The binder covers a largely helical face of a putative serine/threonine protein kinase, where a hydrophobic patch is bordered by acidic side chains. All structures and outcomes here come from a predictive model, and no binding was measured.

Target sequence: MTRCGTPAWTAPEIIRGEKYSEKADLYSFGVVMWEMLTRKQPYAGRNFMGVSLDVLEGKRPQIPQDCPAEYKKIMKKCWHNKPEKRPKMEDVVTFLDSLIGEDNDRDQP

Starting binder: SEEERRELRRLHFELNGYIADKMAEKGGFKEALRYIREFFEERYKAKTIEERKELLRNIIELIKSQ

In silico complex, binder last:
Amino acid sequence: MTRCGTPAWTAPEIIRGEKYSEKADLYSFGVVMWEMLTRKQPYAGRNFMGVSLDVLEGKRPQIPQDCPAEYKKIMKKCWHNKPEKRPKMEDVVTFLDSLIGEDNDRDQP
Amino acid sequence: SEEERRELRRLHFELNGYIADKMAEKGGFKEALRYIREFFEERYKAKTIEERKELLRNIIELIKSQ
């Protein structure tokens, strides 16, 4: 089975049938970040319509308490209900560089 | 166009699935973050819808070839 009917990763404006923009990519990315952190399915136990309604109402996956503060901030900004409130791509890249820990990955010979 | 944007959404959804799968693999977390960083770094440079589609395809193929 392919991943059909996955509103959990779909920006609310796309669910409403509004025009796609690159900000919708940021929404999807925020949900992926949550998946990477928790290794769980977003909105588990909800069917397609239930998830769609939750997304439209502004409900988001629960962020665990042990989430690093900076990771939590960008995740929440990416999945903001309003696309214009979501961060710029450059800001996301800068954040990801800090998370990858380039200083800690300098274990080169 | 709307068809081009729909294709972008499909490619992005597919990439998200591959990254989630990579993240779940033992030792795959940092590699998955590197693919995510590459997407956003190159996305900043991709000005046209066609360039964005090509970026998504390239990263998907890179993940699959690893």
């Amino acid at each position: 089975m392919t991943r059909c009917g996955t509103p959990a990763w779909t920006a609310p404006e796309i669910i409403r049938g509004e025009k796609y923009s690159e900000k919708a990519d940021l929404y999807s990315f925020g949900v992926v970040m949550w998946e990477m952190l928790t290794r769980k399915q977003p909105y588990a136990g909800r069917n397609f319509m239930g998830v769609s309604l939750d997304v439209l109402e502004g409900k988001r996956p629960q962020i665990p308490q042990d989430c690093p503060a900076e990771y939590k901030k960008i995740m929440k900004k990416c999945w903001h209900n309003k696309p214009e409130k979501r961060p710029k791509m450059e800001d996301v890249v800068t954040f990801l560089d800090s998370l990858i820990g380039e200083d800690n990955d300098r274990d080169q010979p | 166009s709307e068809e081009e944007r729909r294709e972008l959404r499909r490619l992005h959804f597919e990439l998200n699935g591959y990254i989630a799968d990579k993240m779940a693999e033992k030792g795959g977390f940092k590699e998955a973050l590197r693919y995510i960083r590459e997407f956003f770094e190159e996305r900043y440079k991709a000005k046209t819808i066609e360039e964005r589609k090509e970026l998504l395809r390239n990263i998907i193929e890179l993940i699959k070839s690893q």

The binder has three helices and starts with helix 2 making most of the contact. Its I36 and F40 meet at target F29, while its R37 and R43 form salt bridges with target D97 and D25. Every mutation is in the binder, and each variant is made from and compared with the baseline, the best design so far.

## Variant 1

F13H and K26P change residues with no steady target contact, while E41K replaces a glutamate resting on target V93. The sequence containing all three is predicted to bind more tightly and becomes the baseline. K41 still rests on V93, and the other two stay clear. Lysine may suit the acidic surroundings, but no mutation can be credited alone.

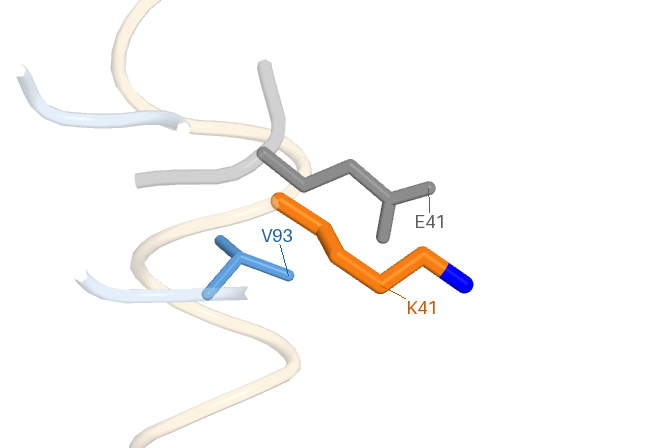
E41K beside target V93, with the old side chain gray, the new one orange and target residues blue. Here and below, any dashes link polar atoms that lie close in one sampled model; the description keeps to bonds found in a majority of the models.

## Variant 2

I36Y replaces a helix 2 isoleucine lying against target F29, M36 and L96. Given this mutation, the variant is expected to fall short of the baseline and is set aside. The model cannot place it confidently, so the cause is uncertain. The larger ring may fit poorly in the interface as it currently stands.

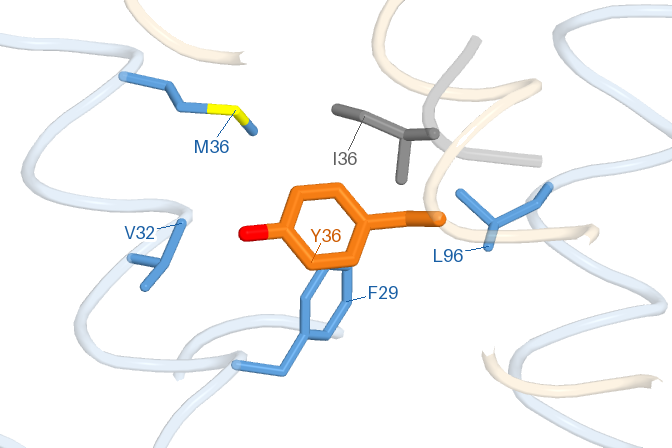
I36Y with target F29, V32, M36 and L96.

## Variant 3

G17A adds a methyl group at a helix 1 position with no lasting target contact. With it installed, the design is predicted to be a superior binder, and A17 is kept. The alanine gains no contact, and binder N16 and I36 lose theirs with target V32 and L96, respectively. Alanine favors helices more than glycine does, so a steadier helix 1 is a plausible explanation.

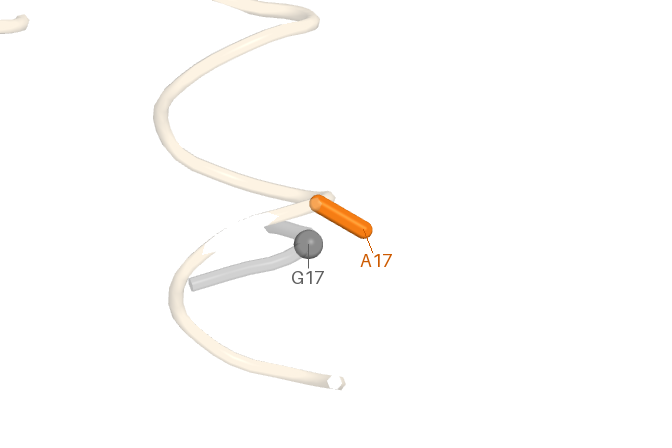
G17A, with no target residue near enough to draw.

## Variant 4

K53I swaps a helix 3 lysine, clear of the target, for a branched hydrophobic residue. The computed binding call is a loss, so K53 stays. I53 also makes no steady contact, while binder R43 loses its packing against target M89. Any effect is probably indirect.

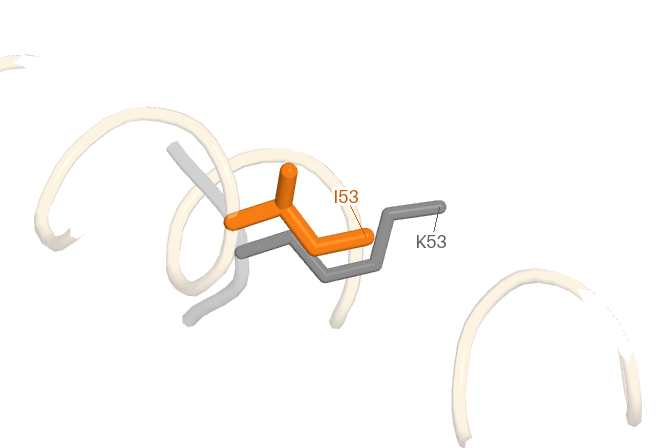
K53I, with no target residue within drawing range.

## Variant 5

F39Y and Y44M alter two helix 2 aromatics that touch target F29 and M89, respectively. The sequence containing the pair is modelled as binding more tightly, and both carry forward. Y39 stays on target F29, M44 reaches target E90 as well as M89, and binder L33 and I36 pick up target L96. Flexible methionine may let the helix settle closer, though the two mutations are not tested separately.

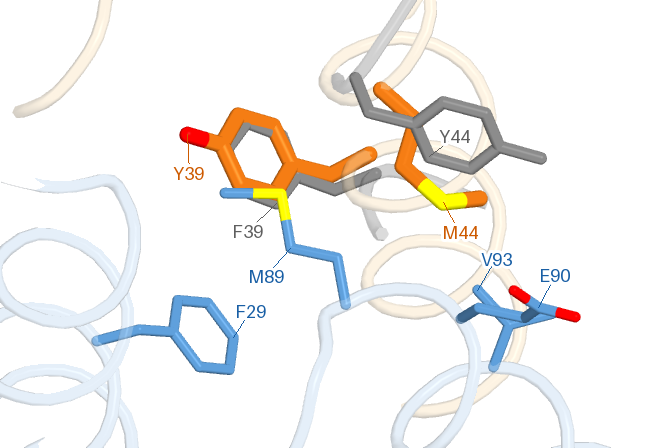
Y44M and F39Y with target F29, M89, E90 and V93.

## Variant 6

L8M changes a residue without a steady contact, I36L alters the side chain on target F29, M36 and L96, and K41E restores glutamate over target V93. Given these mutations, the variant is expected to fall far short of the baseline and is dropped.

The pose shifts, leaving L36 and E41 only grazing their partners and M8 brushing target Y20. Binder H12 and Y39 gain hydrogen bonds to target D25, but binder I19 and A20 leave target M36. Looser hydrophobic packing probably outweighs the new bonds, with no single mutation clearly responsible.

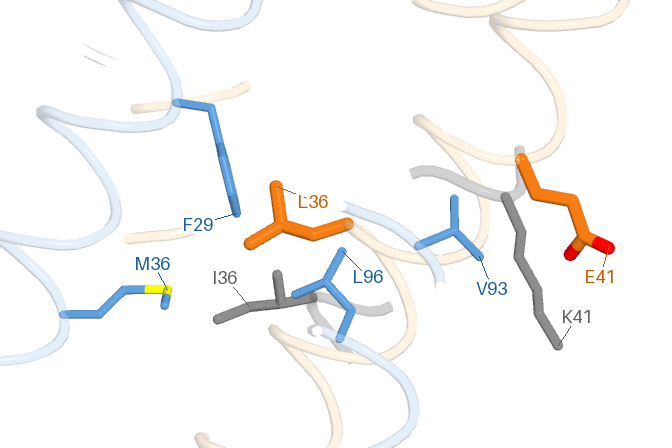
I36L and K41E with target F29, M36, V93 and L96.

## Variant 7

A20L enlarges an alanine that touches target M36 and makes a backbone hydrogen bond to target R39. F40Q replaces the ring nestled among target L26, F29, M89 and V92. With both installed, the design is predicted to be a far inferior binder and is discarded. No reliable pose emerges. A polar amide in that hydrophobic pocket is a likely cost, though this pair alone cannot establish it.

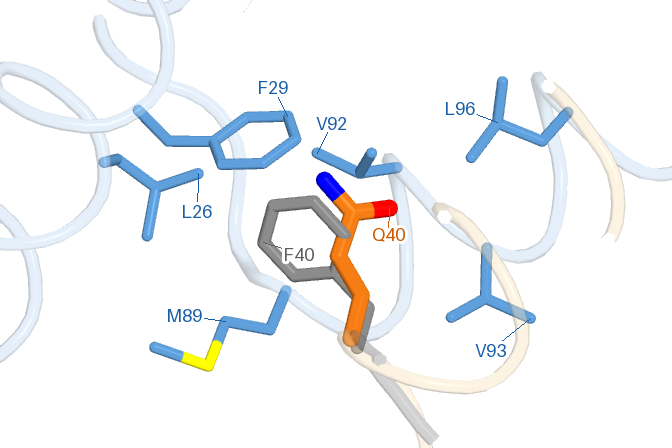
F40Q laid onto the earlier design's pose, with target L26, F29, M89 and V92 among the residues drawn.

## Variant 8

A20L now comes alone, again replacing the alanine next to target M36 and R39. The predicted binding call is a gain, making this the baseline.

The pose shifts, and L20 lies against target W9, V32 and E35. Binder R5, R9 and H12 now reach target Y20, I14 and D25, respectively, while some contacts disappear, including the salt bridge from binder D21 to target R39. The larger side chain seems to engage more of helix 1. This also points to F40Q as the trouble in variant 7.

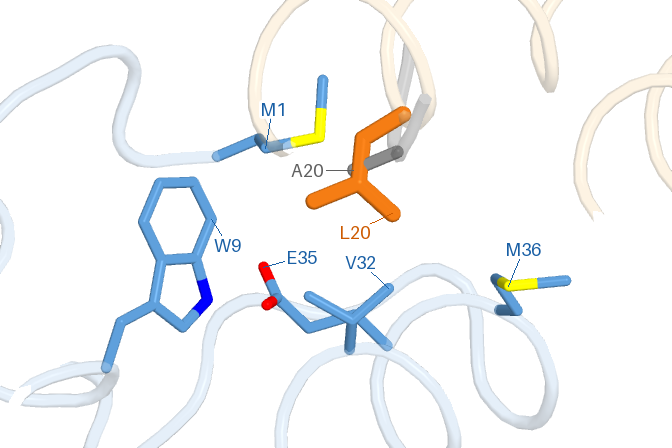
A20L with target M1, W9, V32, E35 and M36, the old binder laid onto the new pose.

## Variant 9

R5M, K30R, M44Q and R52Y come together. In the baseline, R5 touches target Y20, K30 forms a salt bridge with target D103, M44 lies on target M89 and E90, and R52 has no steady partner. The sequence containing all four is predicted to bind far more loosely, and none is kept.

M5 stays on target Y20, and Y52 hydrogen-bonds to target Y20 and D25. However, R30 trades the salt bridge for contact with target I100, and Q44 retains only M89. These losses may matter, but their shares cannot be separated.

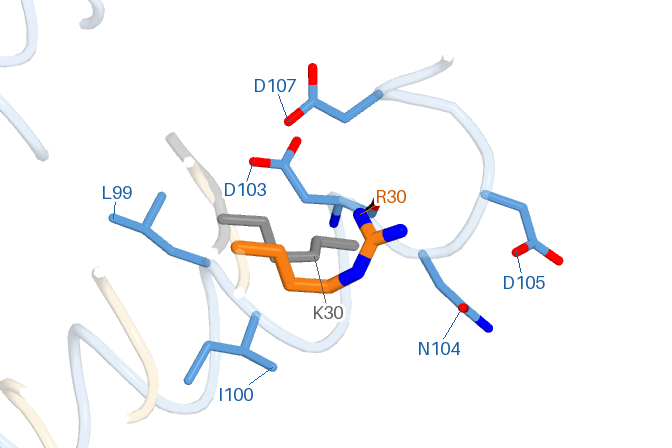
K30R near target L99, I100, D103 and D105.

## Variant 10

A32G removes a methyl group touching target M36, and F40L shrinks the ring that contacts target D25, L26, F29, M89 and V92. Given both, the variant is expected to bind less well than the baseline, which stands. G32 hardly reaches target M36, while L40 remains in the pocket, losing D25 and adding V93. Poorer filling or a glycine-weakened helix could be responsible.

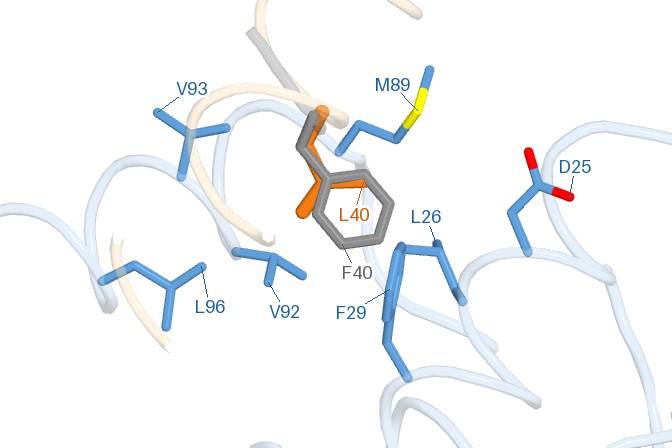
F40L among target D25, L26, F29, M89, V92, V93 and L96.

## Variant 11

R5H replaces the helix 1 arginine resting on target Y20. With histidine installed, the design is predicted to be a roughly equivalent binder, so the baseline holds. H5 keeps that contact, suggesting it does not require arginine.

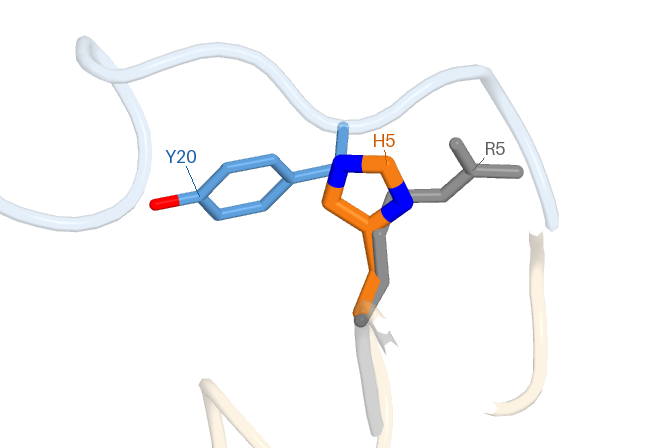
R5H beside target Y20.

## Variant 12

R5Q changes the same contact with target Y20, D21E lengthens a residue grazing target M1, and I36F puts a ring where isoleucine meets target F29, M36 and L96. The modelled binding call is essentially no change, and the set is not adopted. Q5 stays on Y20, E21 has no steady contact, and F36 exchanges target L96 for V32. An aromatic residue appears tolerable at binder position 36 in this background.

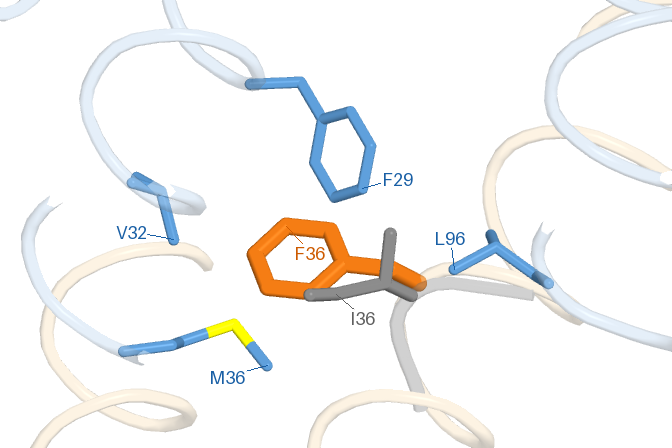
I36F with target F29, V32, M36 and L96.

## Variant 13

R5E reverses the charge of the side chain on target Y20. The sequence containing it is predicted to bind more tightly and becomes the baseline. E5 keeps the contact, binder R43 gains a hydrogen bond to Y20, and binder R52 packs against the same tyrosine. Glutamate may help those arginines approach, a benefit that a neutral residue would not be expected to match.

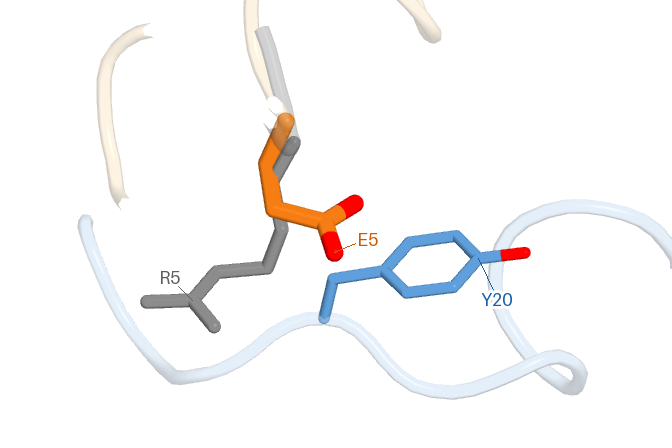
R5E beside target Y20.

## Variant 14

E31K, E38R and I63V change residues lacking steady target contacts, while I36Y revisits the isoleucine on target F29, M36 and L96. Given these four mutations, the variant is expected to surpass the baseline, and all are kept.

Y36 lies against target F29 and V32, and the other three remain out of contact. Binder F29 gains target Y71, while binder F40 loses target D25. The pose adopted since variant 2 may accommodate tyrosine better, or the added positive charge may complement the acidic surface. Neither effect is isolated.

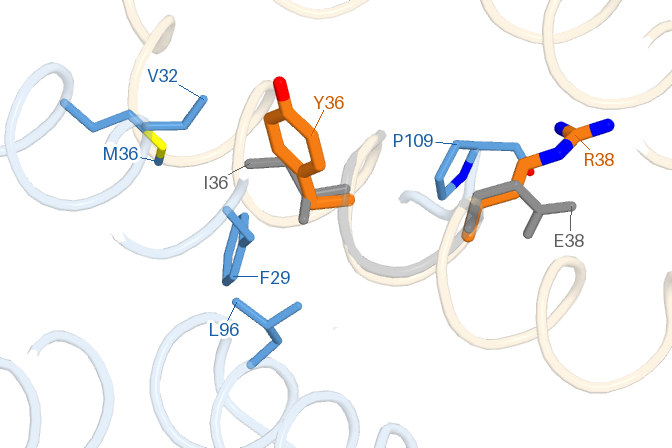
I36Y and E38R with target F29, V32, M36, L96 and P109.

## Variant 15

D21E, now alone, extends the aspartate that skims target M1. With it installed, the design is modelled as a comparable binder, and D21 stays. E21 also just skims M1, so the extra length seems to add little.

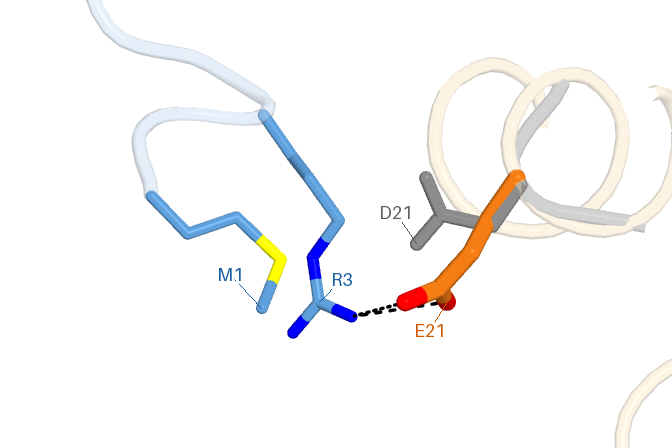
D21E near target M1 and R3.

## Variant 16

H12S shortens a residue touching target D25, and M23L replaces a methionine against target M36 and R39. The predicted binding call is no real change, leaving the baseline in place. S12 loses its contact, while L23 keeps both partners and makes a backbone hydrogen bond to R39. The effects may be small or may cancel.

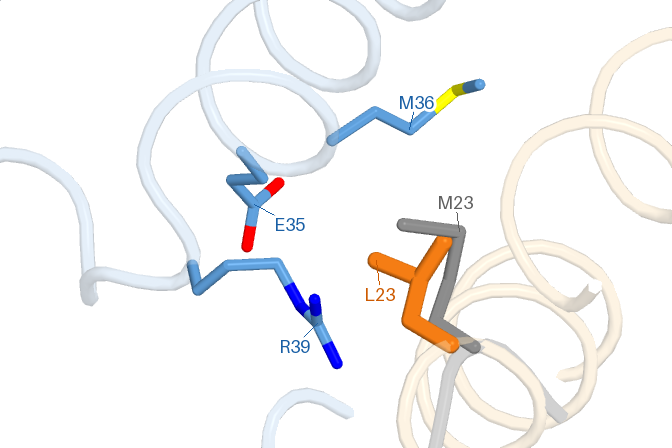
M23L with target E35, M36 and R39.

## What the target favors

Variant 14 is the best design overall, with a confidently modelled interface and far better predicted binding than the start.

Final binder: SEEEERELRRLHHELNAYILDKMAEPGGFKKALRYYRRYFKERMKAKTIEERKELLRNIIELVKSQ

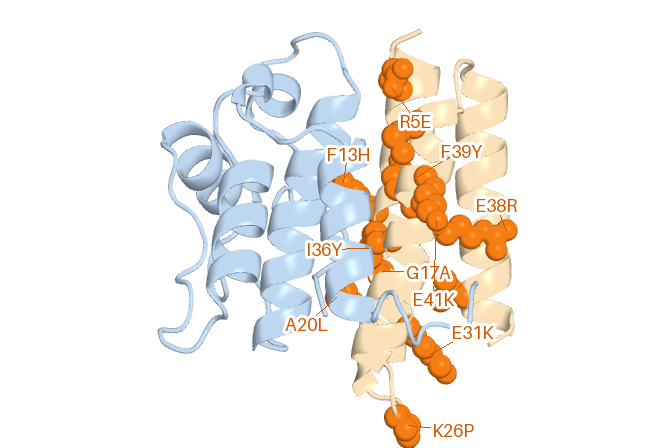
The final complex, with the target pale blue, the binder pale orange and side chains that differ from the start as orange spheres.

The predictions favor a hydrophobic center on helix 2. Binder F40 fills the pocket of target L26, F29, M89 and V92, flanked by binder Y36 on target F29 and V32 and binder M44 on target M89 and E90. The preferred side chain at binder position 36 appears to depend on the rest of the design. On helix 1, the model prefers leucine at 20, reaching target W9, and alanine over glycine at 17.

Around the rim, the favored design pairs binder R34, R37 and R43 with target D105, D97 and D25, respectively, and sets binder E5, R43 and R52 around target Y20. The predictions argue against a polar residue at binder position 40 and against isoleucine at 53. Less directly, they caution against shrinking positions 32 and 40 together, or giving up central packing for peripheral hydrogen bonds.